# Editing an antibody against a Vibrio acyl-CoA synthetase

The target is an acyl-CoA synthetase from Vibrio, possibly just one domain of it. The site is mostly helical, with some strand and loop residues.

Target sequence: MKKLALLTASIIMTSSAFASNITLTEQKNVDLGTFQSKEQALDAGFNLSESLQNMSSSELRAKLGLFTYTNVHDVNIDDSNVVIEEVAYARDDIQYRAILNVDYHFDAMRSND

Starting antibody Fv: VH: QVQLQESGAELVRPGASVKLSCKASGYTITNYIMNWVKQRPGQGLEWIGNIYPADGDTNYNQKFKDKATLTVDKSSNTAYIQLSSPTSEDSAVYYCTRDGELEDYWGQGTTLTVSA VL: DIQLTQSPALMSASPGEKVTMTCSASSSIGAIYWYQQKPRSSPKPWIYLAYILASGVPARFSGSGSGTSYSLTISSMEAEDAATYYCQQYYSKPRTFGGGTKLELK

Backbone model:
């Protein structure tokens, strides 16, 4: 979790008796490994992207590993893209690495430890 | 290492409610979705539903909505499935499975036999 | 519900033969998962996201497909590969499994 951005929320910690939710925007990069063809690599990336688009907020919380935050809710996928890298193990042995980048946001309670 | 240890085989009479357990080790149960799957010989595998243990949010296959109740006990790191009013059609092996980021983990299964 | 149809239901292969089995979905899906199950054992994750071998799965296994049509291939049958193979989708709820392909050693 190297990237954390506040998109819409402000926390006023000294003047309010109520805990406040914050909206967090993060990116997850999923390395799907290497494939014999670009088509297979693209399919793997887009298959995962389509699967994530059909998950509920609670499923996304678990899949994206958001357990370090408290009271996570309203997890939404904002965007995704598939990156293909050519990996040459030899001049005649080129494989294709697929990486799915997923941008998402969610609401959580600020943790004060 | 992640392990899911299910309760032992059960023999019950029709109508006697039964509760099967799935104890997780190697991780904190609240962090991942737990699913339950039913397997009968010749009937294949059926997804019963899942529960997100952190807040108890459940999703049920409509076929099992009036049959199964999924719960968790966070303090014992254990998930449960309760089957109401069992009939012979409920005789099966019941698996707990944990969703992972890529790979799932499966318990060893609990055989439930419902007999007169 | 998305139905998964596996073909064939039963097949045999001699050691060294190439094996291919299929899983067809009633509508387009984003991901398919394959499980291997031997008698008196739980299903084991075998191939996920149609292509990626689970930990410990021999390199002779491969997966392919997209949309409504998926396959599992064993490049050279070995005795230990005799098992029942199930496909699963969890693109749409309820999650569903195929009926299985039982692979026997000839």
């Amino acid at each position: 979790m190297k990237k954390l951005a506040l998109l819409t929320a402000s926390i006023i910690m000294t003047s309010s008796a109520f805990a406040s939710n914050i909206t967090l925007t993060e990116q997850k990069n999923v390395d799907l490994g290497t494939f014999q063809s670009k088509e297979q690599a693209l399919d793997a990336g887009f298959n995962l992207s389509e699967s994530l688009q059909n998950m509920s907020s609670s499923e996304l919380r678990a899949k994206l590993g958001l357990f370090t935050y408290t009271n996570v809710h309203d997890v939404n996928i904002d965007d995704s893209n598939v990156v293909i890298e050519e990996v040459a193990y030899a001049r005649d042995d080129i494989q294709y690495r697929a990486i799915l980048n997923v941008d998402y946001h969610f609401d959580a309670m600020r943790s004060n430890d | 290492q992640v392990q899911l240890q299910e309760s032992g085989a059960e023999l019950v009479r029709p109508g006697a409610s039964v509760k099967l357990s799935c104890k997780a080790s190697g991780y904190t149960i609240t962090n991942y979705i737990m699913n339950w799957v039913k397997q009968r010989p010749g009937q294949g595998l059926e997804w019963i539903g899942n529960i997100y243990p952190a807040d108890g949010d459940t999703n049920y296959n409509q076929k099992f909505k009036d049959k199964a109740t999924l719960t968790v006990d966070k303090s014992s790191n254990t998930a449960y499935i309760q089957l109401s009013s069992p009939t012979s059609e409920d005789s099966a092996v019941y698996y707990c499975t944990r969703d992972g980021e890529l790979e799932d983990y499966w318990g060893q299964g609990t055989t439930l036999t419902v007999s007169a | 519900d998305i139905q998964l149809t596996q073909s064939p239901a039963l097949m045999s292969a001699s050691p060294g033969e190439k094996v291919t089995m299929t899983c067809s979905a009633s509508s387009s899906i984003g991901a398919i998962y394959w499980y291997q199950q031997k008698p008196r054992s739980s299903p084991k994750p075998w191939i996920y996201l149609a292509y990626i071998l689970a930990s410990g799965v021999p390199a002779r296994f491969s997966g392919s497909g997209s949309g409504t049509s998926y396959s599992l291939t064993i490049s050279s049958m070995e005795a230990e590969d005799a098992a029942t193979y199930y496909c699963q989708q969890y693109y749409s709820k309820p999650r569903t499994f195929g009926g299985g392909t039982k692979l026997e050693l000839k």

Antibody residues are marked VH or VL, and unmarked residues belong to the target. Numbering runs sequentially along each chain. All structures and outcomes here are computed predictions, with nothing measured in an assay.

## 1. VH G100K and VL G30R

Q: VH G100 and VL G30 make backbone hydrogen bonds to K63 and N47, respectively. What happens when both gain long, positive side chains?

A: The mutant is inferior by the score, so the starting design remains the current lead. No reliable pose emerges to explain why, though lysine may be repelled by K63.

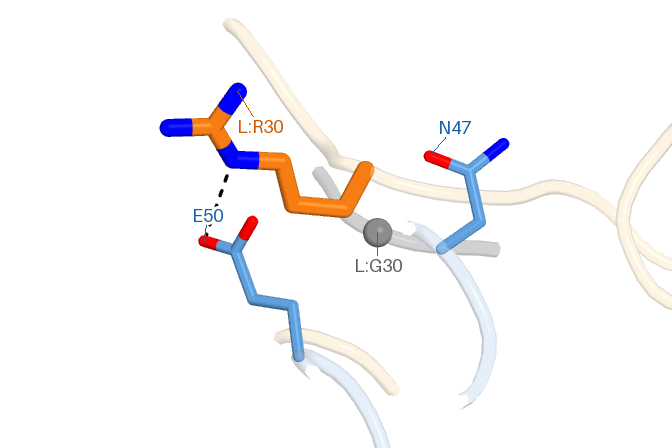
VL G30R near N47 and E50, with the old side chain gray, the new one orange and target residues blue. In every panel, a dashed line is a polar contact in that particular model; the description keeps to bonds found in a majority of the models.

## 2. VH D55W and VL Y51H

Q: VH D55 forms a salt bridge with R61, while VL Y51 lies against F35, Q40, D43 and A44, hydrogen-bonding to D43. How do tryptophan and histidine compare?

A: They come out behind in the prediction and are dropped. The antibody's placement is uncertain, and either edit could be responsible.

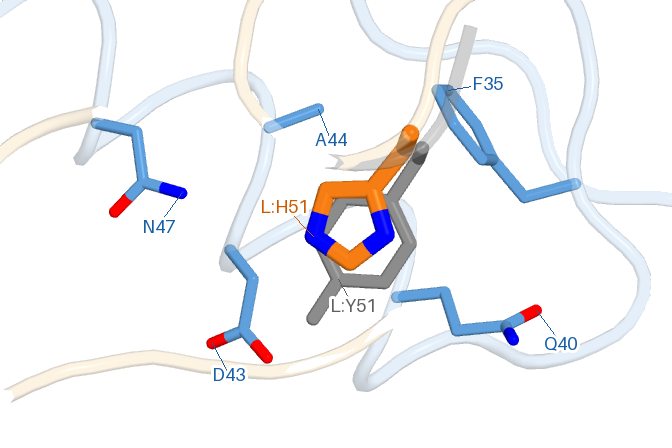
VL Y51H with F35, Q40, D43 and A44.

## 3. VL G30T, VL L49W and VL Y51N

Q: VL G30 bonds to N47, VL L49 rests on L48, and VL Y51 covers the patch around D43. What if all three change?

A: The current lead stays ahead. The mutant cannot be placed reliably, but a second setback involving VL Y51 suggests that the tyrosine may matter.

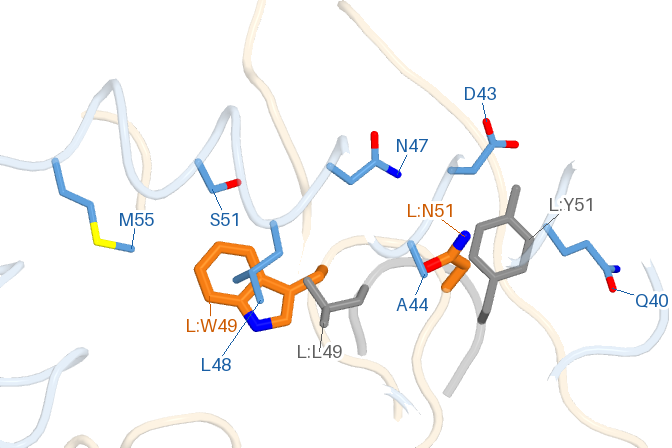
VL Y51N and VL L49W with Q40, D43 and L48.

## 4. VH N31E, VH A54L and VL Y91K

Q: VH N31 contacts F67, VH A54 grazes R61, and VL Y91 meets E50 and hydrogen-bonds to N54. How does this combination fare?

A: It is superior by the score and becomes the current lead. VH E31 still meets F67, VH L54 packs against R61 and F67, and VL K91 makes a backbone hydrogen bond to N54. New hydrogen bonds join VH N50 to E59 and VH D55 to S58. Fuller packing by leucine or positive charge near E50 could explain the gain.

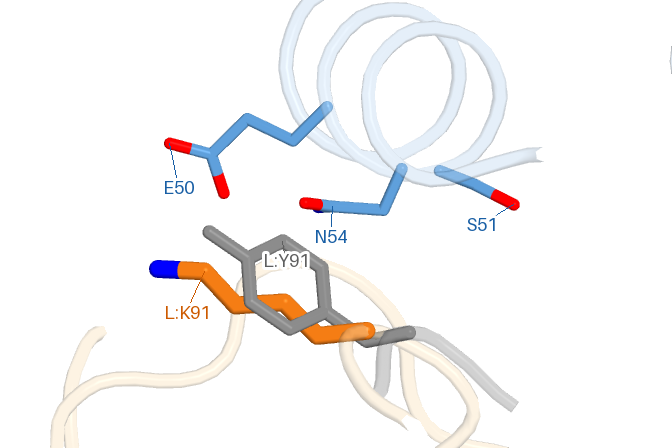
VL Y91K with E50, S51 and N54.

## 5. VH I33L

Q: VH I33, in CDR-H1, sits against the helix residues E59 and A62. Does moving its side-chain branch matter?

A: The mutant comes out ahead in the prediction and is kept. Leucine has the same partners, while VH Y52 loses packing and VH D57 a hydrogen bond at S58. Leucine may fit more comfortably, but the contacts do not explain the gain.

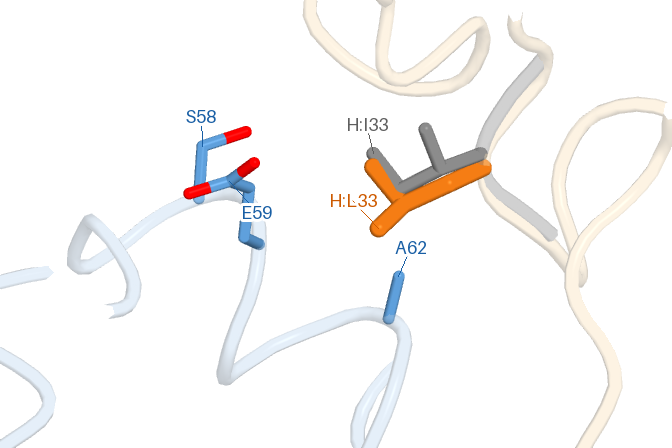
VH I33L with S58, E59 and A62.

## 6. VH L33D, VH D57N and VL Y90W

Q: VH L33 touches E59 and A62, VH D57 touches S58, and VL Y90 touches S51. What follows from replacing them?

A: This mutant falls far behind and is discarded. The pose shifts: VH D33 only grazes S58, VH N57 has no lasting contact, and VL W90 meets M55 and K63. Aspartate near E59 plausibly trades packing for repulsion, though the bulky tryptophan may contribute.

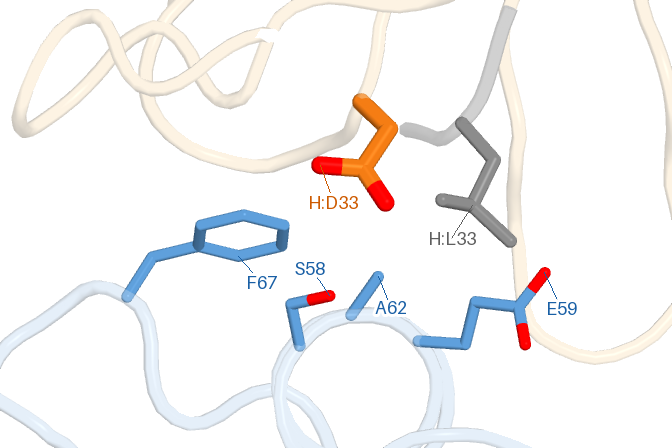
VH L33D with S58, E59 and A62.

## 7. VH D99E and VL Y90K

Q: VH D99, in CDR-H3, scarcely reaches K63, and VL Y90 leans on S51. What do a longer acid and a lysine do?

A: The pair is far superior by the score and carries forward. VH E99 forms a salt bridge with K63, while VL K90 only brushes S51. VH L33 adds packing against K63, and VH E101 against K28 and V30. Glutamate's extra carbon probably brings its charge within reach, although neither edit is tested alone.

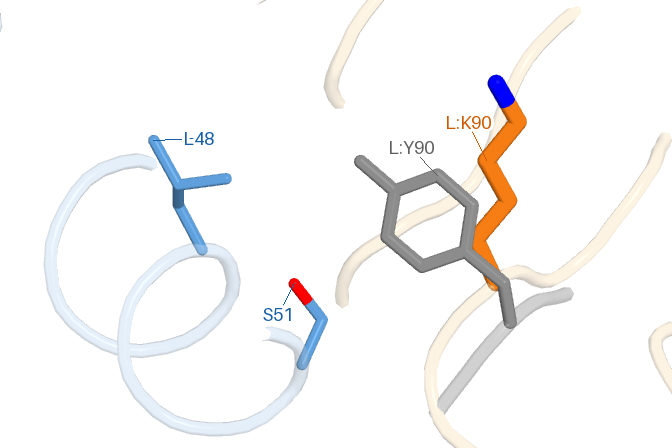
VL Y90K with L48 and S51.

## 8. VL I29N, VL K90L and VL S92Q

Q: VL K90 brushes S51, while VL I29 and VL S92 have no consistent target partner. Do such positions matter?

A: The mutant comes out ahead and becomes the current lead. VL L90 makes a backbone hydrogen bond to S51, VL Q92 grazes N54, and VL N29 remains unengaged. VL K93 gains packing against E59, so CDR-L3 may be better seated.

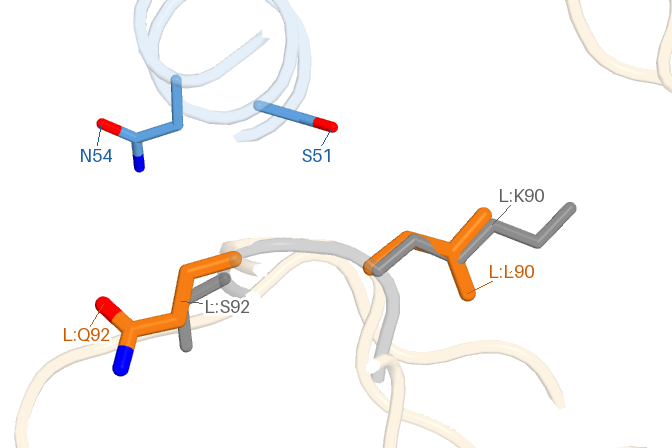
VL K90L and VL S92Q with S51 and N54.

## 9. VH L102F

Q: VH L102 rests on the strand residue L32. What does an aromatic ring change?

A: The prediction is about level, and leucine stays. Phenylalanine reaches V30 as well as L32, suggesting that this hydrophobic patch accepts the ring without rewarding it.

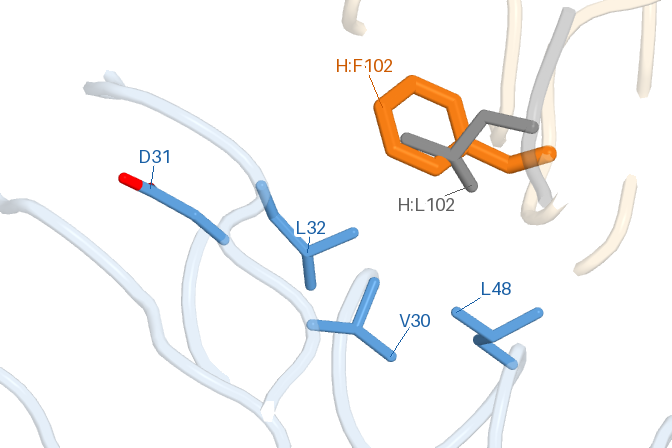
VH L102F with V30 and L32.

## 10. VL A31P and VL L49F

Q: VL A31 lightly touches N47 and S51, and VL L49 contacts L48. How do larger residues fare?

A: They are inferior by the score and are not kept. VL P31 presses against N47 and S51, and VL F49 spans L32 and L48, but VL I52 loses L32. The phenylalanine may displace its neighbour, or proline may strain CDR-L1.

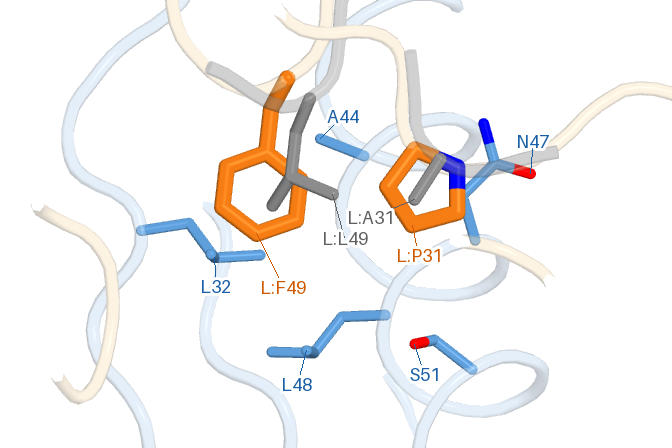
VL L49F and VL A31P with L32, N47, L48 and S51.

## 11. VL K91P and VL R95L

Q: VL K91 now has a salt bridge with E50 besides its bond to N54, and VL R95 skims M55 and E59. What if both charges go?

A: The mutant comes out behind, leaving the current lead in place. VL P91 packs against E50, S51 and N54 without either polar link, and VL L95 disengages. VL L90 also loses its bond to S51. Packing alone seems a poor substitute on this polar surface.

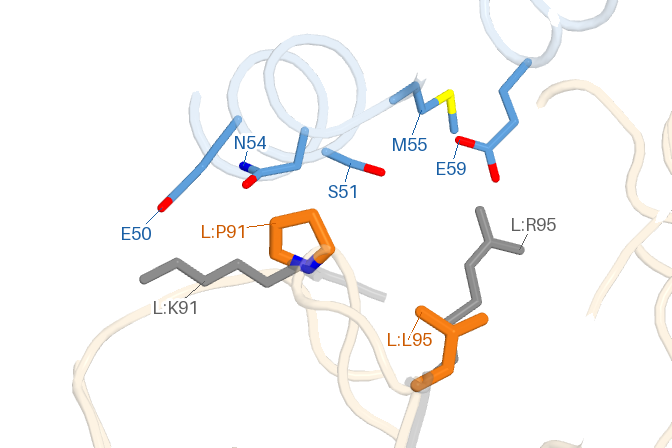
VL K91P and VL R95L with E50, N54 and E59.

## 12. VH E31L, VH D55R and VL L49Y

Q: VH E31 meets F67, VH D55 hydrogen-bonds to S58, and VL L49 meets L48. What comes of these edits, one a charge reversal?

A: By the score, the result is far inferior and is set aside. In a shifted pose, VH L31 adds a backbone bond to R61, VH R55 bonds to N71 instead of S58, and VL Y49 adds S51. VH L54 loses R61, and VH L33 loses K63. Repulsion near R61 or crowding near L48 may drive the shift.

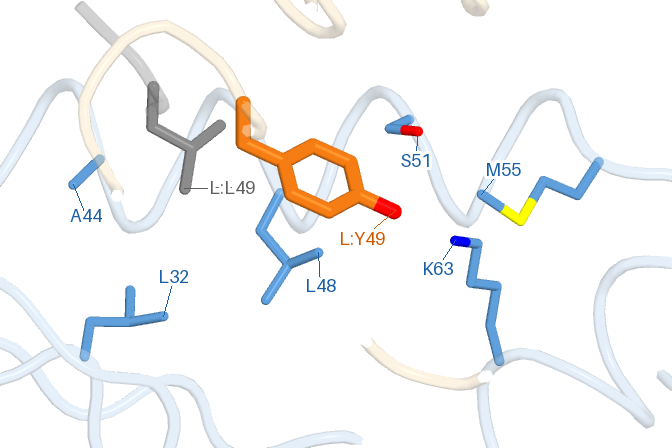
VL L49Y with L48 and S51.

## 13. VH N59K, VH E99W and VH G100I

Q: VH N59 grazes S56 and E59, while VH E99 and VH G100 hold K63 through a salt bridge and a backbone bond. How do bulkier residues compare?

A: They land far behind in the prediction and are dropped. There is no dependable pose, but removing the acid and crowding K63 are plausible causes.

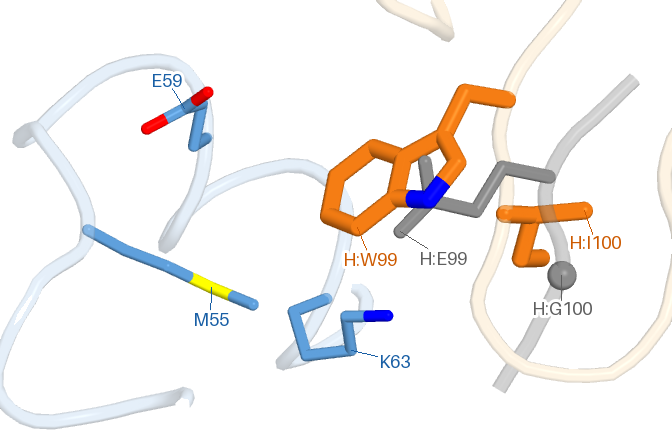
VH E99W and VH G100I with M55, E59 and K63.

## 14. VH Y52T and VH L102I

Q: VH Y52 lies against R61 and A62, and VH L102 against L32. What do two beta-branched replacements do?

A: The mutant roughly ties with the current lead, which is retained. VH T52 bonds to the backbone of S58, VH I102 covers V30 and L32, and VH D55 swaps its S58 bond for a salt bridge with R61. Gains and losses appear to cancel.

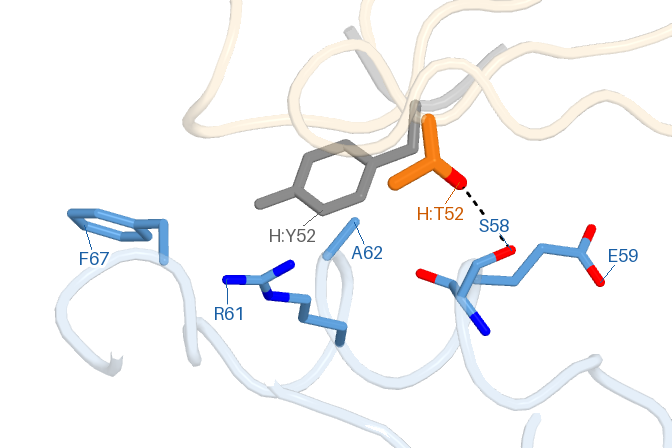
VH Y52T with S58, R61 and A62.

## 15. VH G100S, VH L102W and VL I52P

Q: VH G100 bonds to K63, VH L102 contacts L32, and VL I52 contacts L32 and F35. How does this set fare?

A: It is inferior by the score and is not adopted. VH S100 scarcely reaches K63, VH W102 keeps L32, and VL P52 keeps only F35. Hydrogen bonds from VH E101 to K63 and VL Y51 to D43 disappear, perhaps because both loops change shape.

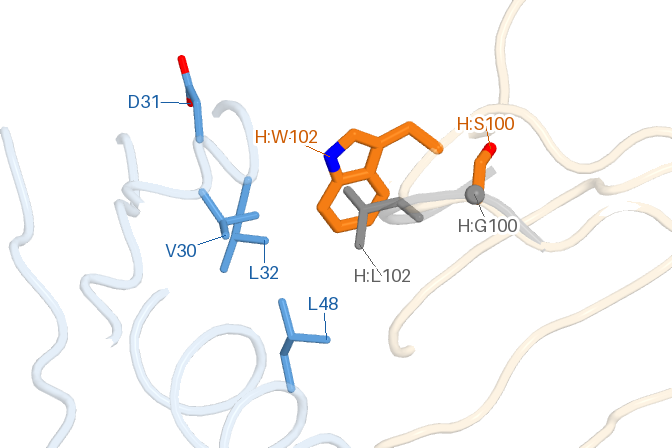
VH L102W and VH G100S with V30, L32 and L48.

## What the predictions favor

The best design is mutant 8, far ahead of the start in predicted binding. It carries VH N31E, VH I33L, VH A54L, VH D99E, VL I29N, VL Y90L, VL Y91K and VL S92Q.

Final sequence: VH: QVQLQESGAELVRPGASVKLSCKASGYTITEYLMNWVKQRPGQGLEWIGNIYPLDGDTNYNQKFKDKATLTVDKSSNTAYIQLSSPTSEDSAVYYCTREGELEDYWGQGTTLTVSA VL: DIQLTQSPALMSASPGEKVTMTCSASSSNGAIYWYQQKPRSSPKPWIYLAYILASGVPARFSGSGSGTSYSLTISSMEAEDAATYYCQQLKQKPRTFGGGTKLELK

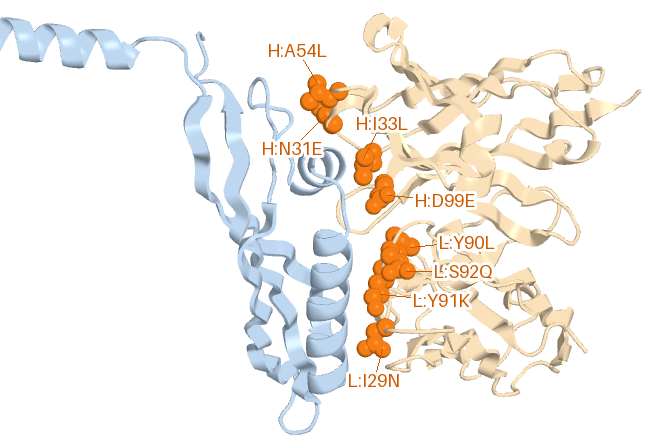
The final complex, with the target pale blue, the antibody pale orange and side chains that differ from the start as orange spheres.

The predictions favor matched charges: VH E99 with K63, VH E101 with K28, VL K91 with E50 and VL K93 with E59. Around these, they favor leucine at VH 33 against A62, at VH 54 against F67 and at VL 49 against L48. Glycine at VH 100 and tyrosine at VL 51 supply hydrogen bonds to K63 and D43, while VH 102 accepts leucine, isoleucine or phenylalanine beside L32.

The warnings come from combined edits and are therefore tentative. The predictions argue against adding a side chain at VH 100, placing aromatics at VL 49, putting like charges beside E59 or R61, and giving up the salt bridges to K63 and E50.